# Residue swaps in a minibinder against ABHD10

The target is palmitoyl-protein thioesterase ABHD10 from Alphaproteobacteria.

Target sequence: MADYLTTDTGRKLAYHKTDGTGPGIVFLGGFMSDMSGTKAVWLEDWARSQGRAFLRFDYSGHGESSGAFTDGCIGDWAADAMAAVSALTEGPQVLVGSSMGGWIALLLARAMPQRVHALVGIAAAPDFTEDSMWPGLTDAQRTEILEKGQTTLLNDYDAPYTLTRRLFEDGRDQLVLRSPLPLPFPVRLLQGTKDDAVATSVPLRLMEHADCPDLRLELVKDEDHRFSSPRCLNLIARAIEEVS

Starting binder sequence: MWKALGEMIARELAELERRHEPDHVIIHKRWANVEGKPEIQLVVEFWLDGELYARYEFSQEELEEMERAR

Backbone model:
Amino acid sequence: MADYLTTDTGRKLAYHKTDGTGPGIVFLGGFMSDMSGTKAVWLEDWARSQGRAFLRFDYSGHGESSGAFTDGCIGDWAADAMAAVSALTEGPQVLVGSSMGGWIALLLARAMPQRVHALVGIAAAPDFTEDSMWPGLTDAQRTEILEKGQTTLLNDYDAPYTLTRRLFEDGRDQLVLRSPLPLPFPVRLLQGTKDDAVATSVPLRLMEHADCPDLRLELVKDEDHRFSSPRCLNLIARAIEEVS
Amino acid sequence: MWKALGEMIARELAELERRHEPDHVIIHKRWANVEGKPEIQLVVEFWLDGELYARYEFSQEELEEMERAR
Repeated sequence: MADYLTTDTGRKLAYHKTDGTGPGIVFLGGFMSDMSGTKAVWLEDWARSQGRAFLRFDYSGHGESSGAFTDGCIGDWAADAMAAVSALTEGPQVLVGSSMGGWIALLLARAMPQRVHALVGIAAAPDFTEDSMWPGLTDAQRTEILEKGQTTLLNDYDAPYTLTRRLFEDGRDQLVLRSPLPLPFPVRLLQGTKDDAVATSVPLRLMEHADCPDLRLELVKDEDHRFSSPRCLNLIARAIEEVS
Repeated sequence: MWKALGEMIARELAELERRHEPDHVIIHKRWANVEGKPEIQLVVEFWLDGELYARYEFSQEELEEMERAR
């Protein structure tokens, strides 16, 4: 059963917190994911076995948190993450961000650098609303968003999902690859070579762009966007250990 | 400049797959002391079963030249 944090704006964020030694670990999930996913739960169990403090939570509109997914945007979800880190953790944290969660981690690093010990990005997708999602839509879909405020897509699960105008407009305000990006802490990026959602050029661009004295990218053969095989989970744990 | 690097990594993975089956590539951006001055260097390593079997180092100038040659 999850605990809940009520933010200053009235959003209720579901979370699971494990007490332990620092630096603590915060898992930041991806777009349309929730904190019950394989990586989040596995890392919680691993952190507990190590006696490490650990936090996982759902952004508003995701999982057990309040609000509708279609009411949210990157800025809202970054604010949710800042609220969770501020209220539920102490000191600098190792931020572990998957996909969108990697972008959220970079936004946290920009807004509250004193709270970031290190960053581990898993198939991290900075700027994806502007750099991949919007260009990947059809002309009809873009027109529908601009004229009707949203469009609905089928995904690989046959369940539809909705992309709103607000998501894209706000996403343009959250870009991290168009201006100086100081990351004065260790950064580890992990990605599979068969990731069909995030191209290898994305982490390479992040490496080129960021001002970071200790940055590594590990490309793992034949792994996909989920990056959650047993090998992948062990690599994530190793990355956390290296930067702790 | 990083498009040329991505193309090189893809070519090396294809070449090594014919002769070896690398299981991961590590790319490390680091500062190095070159003739008393700090310079950014990029190190690319190809690994198989915990063994390093190919390693490349690129200076900032070499990375820039790779992009110019595209």

All structures and binding changes here are computed predictions, not measurements.

## 1. Glu17His + Pro38Glu

Binder Glu17, in the first helix, rests against target Lys221, while loop residue Pro38 has no stable contact. Engineered into the starting design, these swaps are predicted to tighten binding greatly, and this design becomes the reference.

His17 only grazes target Lys221, and Glu38 finds no partner. Elsewhere, binder His24 gains a hydrogen bond to target Glu218 and packing against target Leu235. The benefit may be indirect, and neither swap can be credited alone.

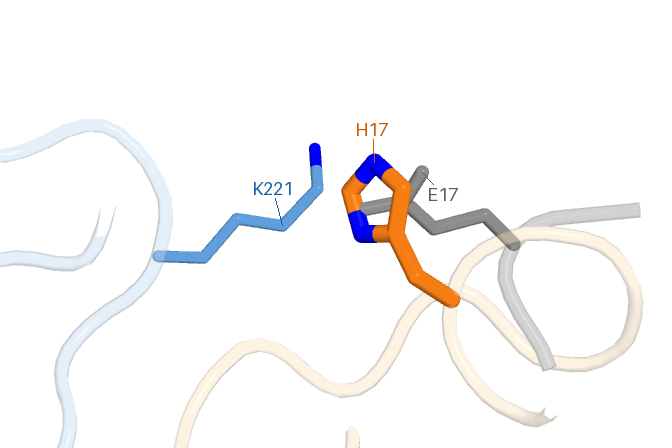
Glu17His beside target Lys221, with the old side chain gray, the new one orange and target residues blue. In every panel, a dashed line is a polar contact in that particular model; the description keeps to bonds found in a majority of the models.

## 2. Arg30Lys

Binder Arg30, on the first strand, brushes target Pro213 and Asp214. Of the reference and this variant, neither is predicted to bind better, so the reference stays.

Lys30 makes the same faint contacts, as expected when one long, positive side chain replaces another.

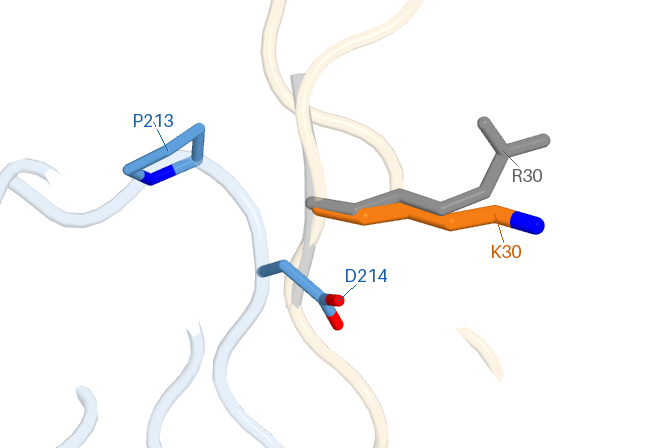
Arg30Lys near target Pro213 and Asp214.

## 3. His24Arg + Trp31Arg

On the binder's first strand, His24 hydrogen-bonds to target Glu218 and lies against Val220 and Leu235, while Trp31 meets target Pro213 through packing and a backbone bond. This variant is a weaker predicted binder and is dropped.

Arg24 and Arg31 form salt bridges with target Glu218 and Asp211, respectively, and the Pro213 contacts survive. Position 24 loses its nonpolar packing, however, which solvent-exposed charge pairs may not repay.

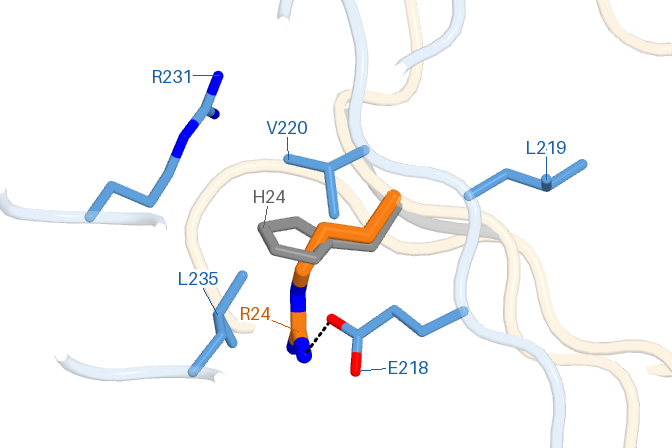
His24Arg among target Glu218, Val220 and Leu235.

## 4. Lys29Leu + Trp31Val

Binder strand residue Lys29 hydrogen-bonds to the target backbone at Met207 and Ala210, lies along Met207 and pairs its own backbone with Leu215. Binder Trp31 holds target Pro213. The computed effect on binding is strongly unfavorable, and the reference stands.

Leu29 keeps only glancing contacts, and Val31 has no stable ones. Leucine lacks the amino group that lets lysine bond to backbone carbonyls, so this end of the strand probably loses an anchor, though both swaps may contribute.

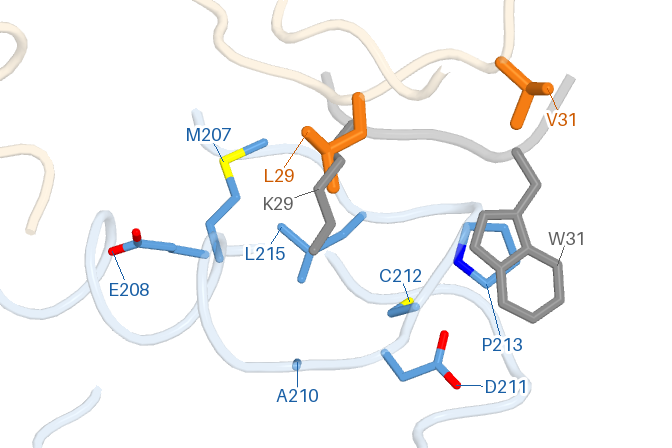
Lys29Leu + Trp31Val near target Met207, Ala210, Pro213 and Leu215.

## 5. Arg30Met + Trp31Val

Binder Arg30 skims target Pro213 and Asp214, and its neighbor Trp31 packs and bonds with that proline. With these swaps, the modelled complex seems more loosely bound, so neither is kept.

Both new residues hardly reach the target, and the backbone bond to Pro213 disappears. Both designs containing Val31 lose this bond, suggesting that a longer side chain helps seat the strand's end, although the valine is not tested alone.

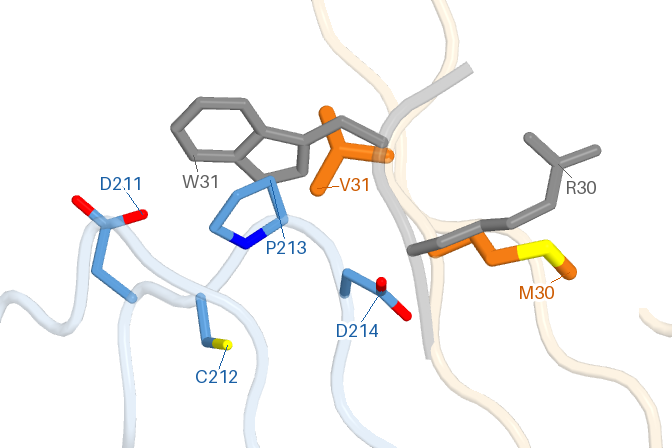
Arg30Met + Trp31Val beside target Cys212, Pro213 and Asp214.

## 6. Ile26Ala + Ile27Trp

In mid-strand, binder Ile26 lies against target Arg216 and Glu218. Binder Ile27 nestles against target Met207 and Leu217, pairing backbones with the latter. Built into the reference, the swaps are predicted to loosen binding greatly and are discarded.

The variant cannot be placed reliably on the target, so its contacts are unknown. Tryptophan may be too bulky for this spot, while alanine would give up packing next door.

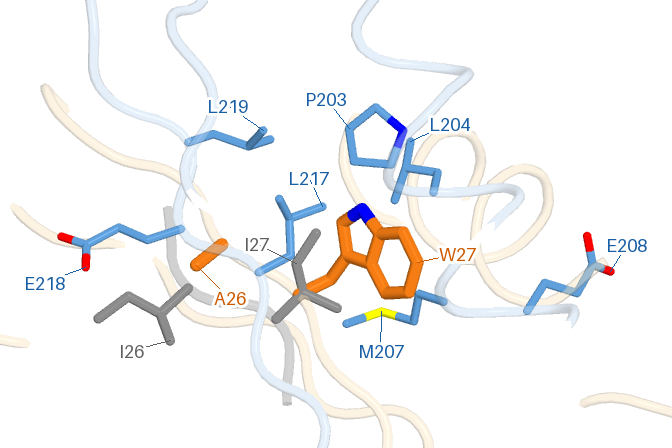
Ile26Ala + Ile27Trp laid onto the reference pose, near target Met207, Leu217 and Glu218.

## 7. Met1Lys + His28Arg

The binder's terminal Met1 has no lasting contact, while His28 on its strand hydrogen-bonds to target Asp214 and leans on Arg216. Of the two designs, the reference is by far the better predicted binder and is retained.

Lys1 gains a backbone hydrogen bond with target Glu208. Arg28 loses the Asp214 bond and stays against target Arg216, where like charges may repel. Binder His24 also loses its bond to target Glu218, so the cause may be spread out.

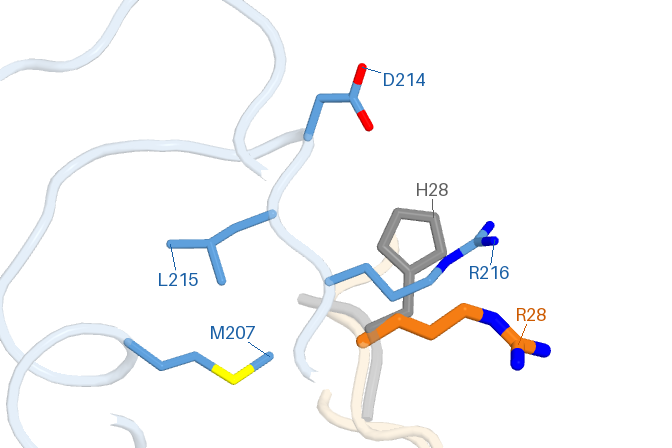
His28Arg beside target Asp214 and Arg216.

## 8. His28Pro

Binder His28, the partner of target Asp214 and Arg216, now changes alone. The variant is a much weaker predicted binder, so histidine stays.

Pro28 makes only marginal contacts, and binder Trp31 loses its backbone bond to target Pro213. Proline probably distorts the strand. Like arginine, it also forfeits the Asp214 bond, which points to a role for that interaction.

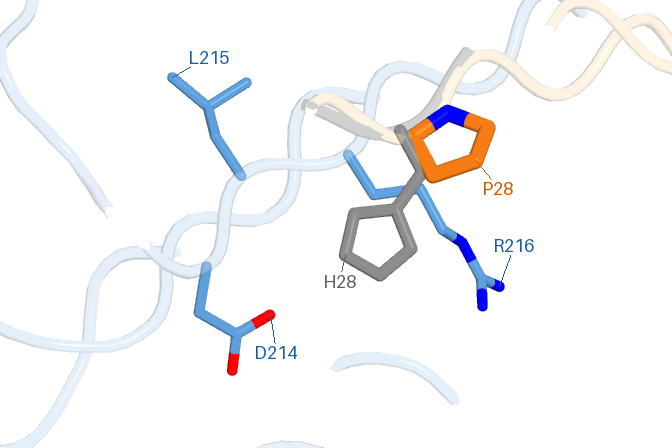
His28Pro opposite target Asp214, Leu215 and Arg216.

## 9. His24Asn + Ile27Val

Binder His24 touches target Glu218, Val220 and Leu235, and binder Ile27 sits against target Met207 and Leu217. The predicted effect on binding is strongly unfavorable, and the reference is unchanged.

Asn24 still bonds to Glu218 but loses the nonpolar neighbors. Val27 keeps isoleucine's partners with one carbon fewer. Thinner hydrophobic packing at either position could explain the loss.

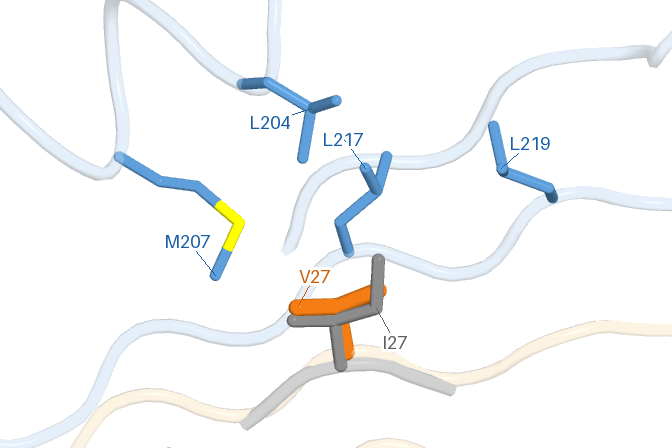
Ile27Val among target Leu204, Met207, Leu217 and Leu219.

## 10. Asp23Gly

Binder Asp23, in the loop before the strand, pairs backbones with target Lys221. With this swap, the modelled complex seems more tightly bound, and the design becomes the reference.

Gly23 keeps that bond, and its backbone gains another to target Arg231. Glycine's flexibility may let the loop fit more closely. Contacts also shift elsewhere, with binder Trp2 settling against target Met207 and binder His24 losing its bond to target Glu218.

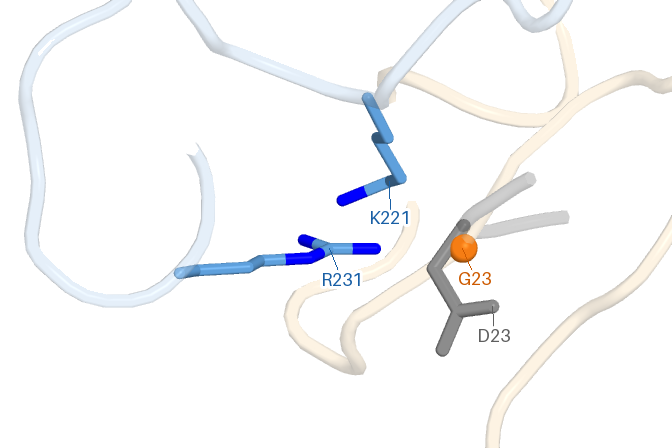
Asp23Gly with target Lys221 and Arg231.

## 11. Ile27Gln

Binder Ile27 now contacts target Met207, Leu217 and Leu219. Introduced into the reference, glutamine is predicted to loosen binding sharply and is not kept.

No reliable bound arrangement emerges. A polar amide probably sheds water here without finding replacement hydrogen bonds among the hydrophobic side chains.

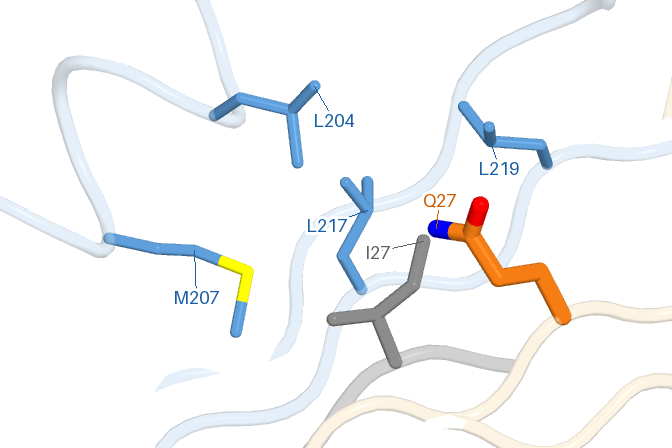
Ile27Gln laid onto the reference pose, among target Leu204, Met207, Leu217 and Leu219.

## 12. Val25Leu

Binder strand residue Val25 touches target Leu219 and pairs with its backbone. Between reference and variant, the prediction favors neither, so valine stays.

Leu25 keeps both interactions, while nearby contacts rearrange. The backbone bond likely matters more than the exact size of this aliphatic side chain.

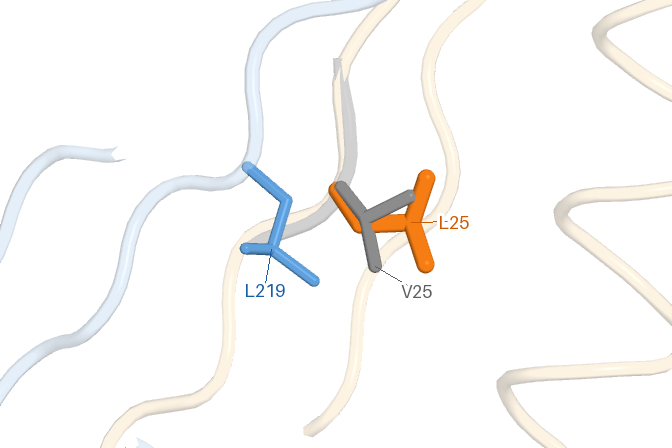
Val25Leu against target Leu219.

## 13. His17Glu + Glu35Pro

In the current reference, binder His17 hydrogen-bonds to target Thr193 and rests against it and Lys194. Binder loop residue Glu35 has no stable partner. The computed effect on binding is favorable, and this design, with the original Glu17 restored, becomes the reference.

Glu17 only brushes target Leu219, and Pro35 makes no lasting contact. Binder Ile9 gains packing on target Met207, and binder Met1 pairs backbones with target Glu208. Proline may stiffen its loop, but contacts at the swapped positions do not explain the gain.

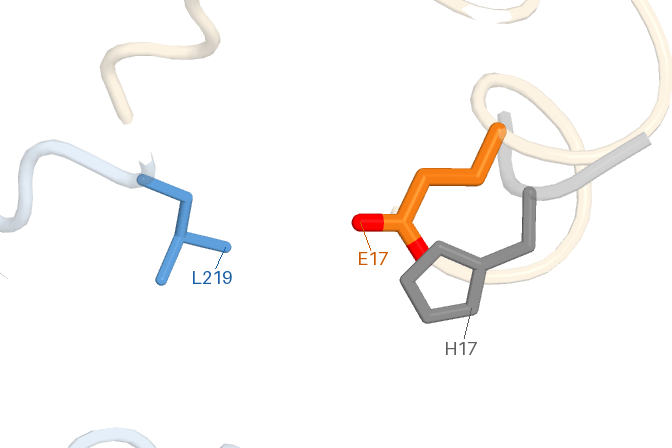
His17Glu near target Leu219, with the old binder laid onto the new pose.

## 14. Ala10Glu + Ile27Tyr

Binder Ala10, in the first helix, grazes target Leu204, while binder Ile27 contacts target Met207 and Leu217. This variant is a far weaker predicted binder and is set aside.

Its position on the target is uncertain. Tyrosine may crowd the hydrophobic patch, as proposed for tryptophan, and Glu10 would bring a charge to its edge.

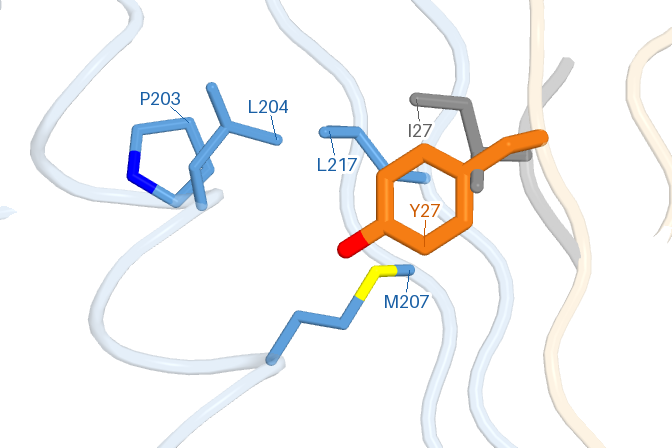
Ile27Tyr laid onto the reference pose, near target Leu204, Met207 and Leu217.

## 15. Ile9Tyr

Binder Ile9 reaches from the first helix to target Met207. With tyrosine there, the modelled complex seems much more loosely bound, so isoleucine stays.

Tyr9 still meets Met207, but binder Leu13 loses its packing against target Leu219. The larger ring may push the helix out of place.

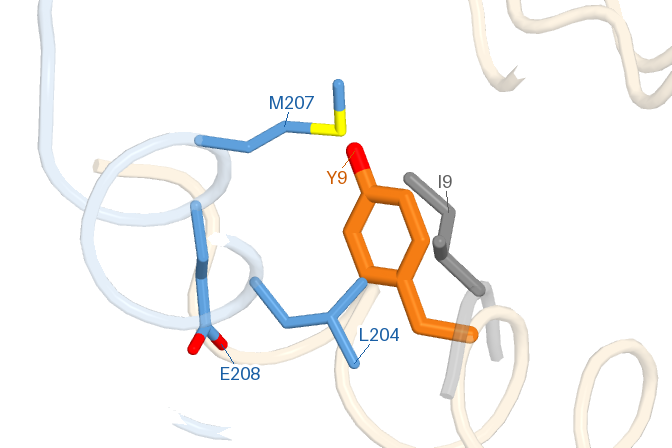
Ile9Tyr beside target Leu204, Met207 and Glu208.

## 16. Lys3Glu + His24Asp

Binder helix residue Lys3 lightly touches target Glu208, and binder His24 packs and hydrogen-bonds with target Glu218. Added to the reference, the swaps are predicted to leave binding about the same and are not adopted.

Asp24 forms a salt bridge with target Arg231 and bonds to the backbone of Lys221. Meanwhile, Glu3 sits near the like charge of target Glu208, and binder Ile9 slips off target Met207. The gains and losses may cancel.

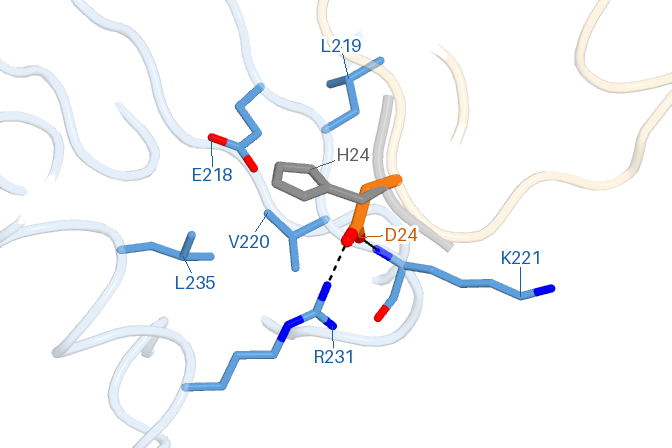
His24Asp among target Glu218, Lys221 and Arg231.

## The best design and what the target wants

Design 13 is the best overall, with a confidently modelled interface and far stronger predicted binding than the start. Its net changes are Asp23Gly + Glu35Pro + Pro38Glu, all in loops, and only Asp23Gly is tested alone.

Final sequence: MWKALGEMIARELAELERRHEPGHVIIHKRWANVPGKEEIQLVVEFWLDGELYARYEFSQEELEEMERAR

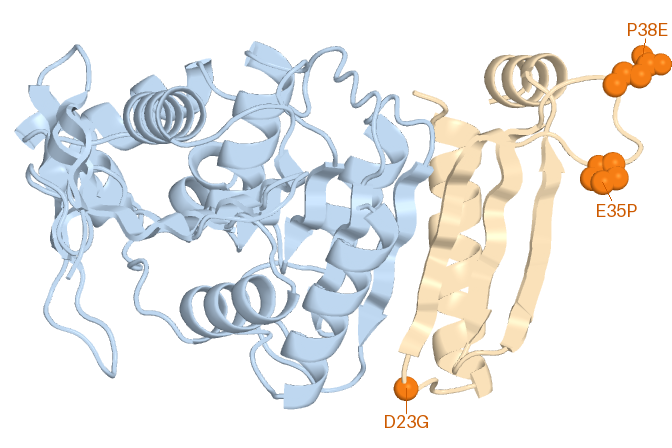
The final complex, with the target pale blue, the binder pale orange and side chains that differ from the start as orange spheres.

The predictions favor a binder strand that pairs with the target's backbone, joining binder positions 23, 25, 27, 29 and 31 to target Lys221, Leu219, Leu217, Leu215 and Pro213. Beside it, the target's hydrophobic patch of Leu204, Met207 and Leu219 suits medium-sized aliphatic side chains, supplied by binder Ile27, Ile9 and Leu13.

On the binder, they also favor glycine at 23, histidine at 28 to bond with target Asp214, lysine at 29 to reach the target's backbone, and probably a large residue at 31. Position 25 tolerates leucine and position 30 lysine. No design that replaces His24 improves predicted binding, and position 17 shows no clear preference.

The predictions argue against aromatic bulk at binder positions 9 and 27, a polar residue at 27, proline at 28 and trading packing for salt bridges, though some of this evidence comes from paired swaps.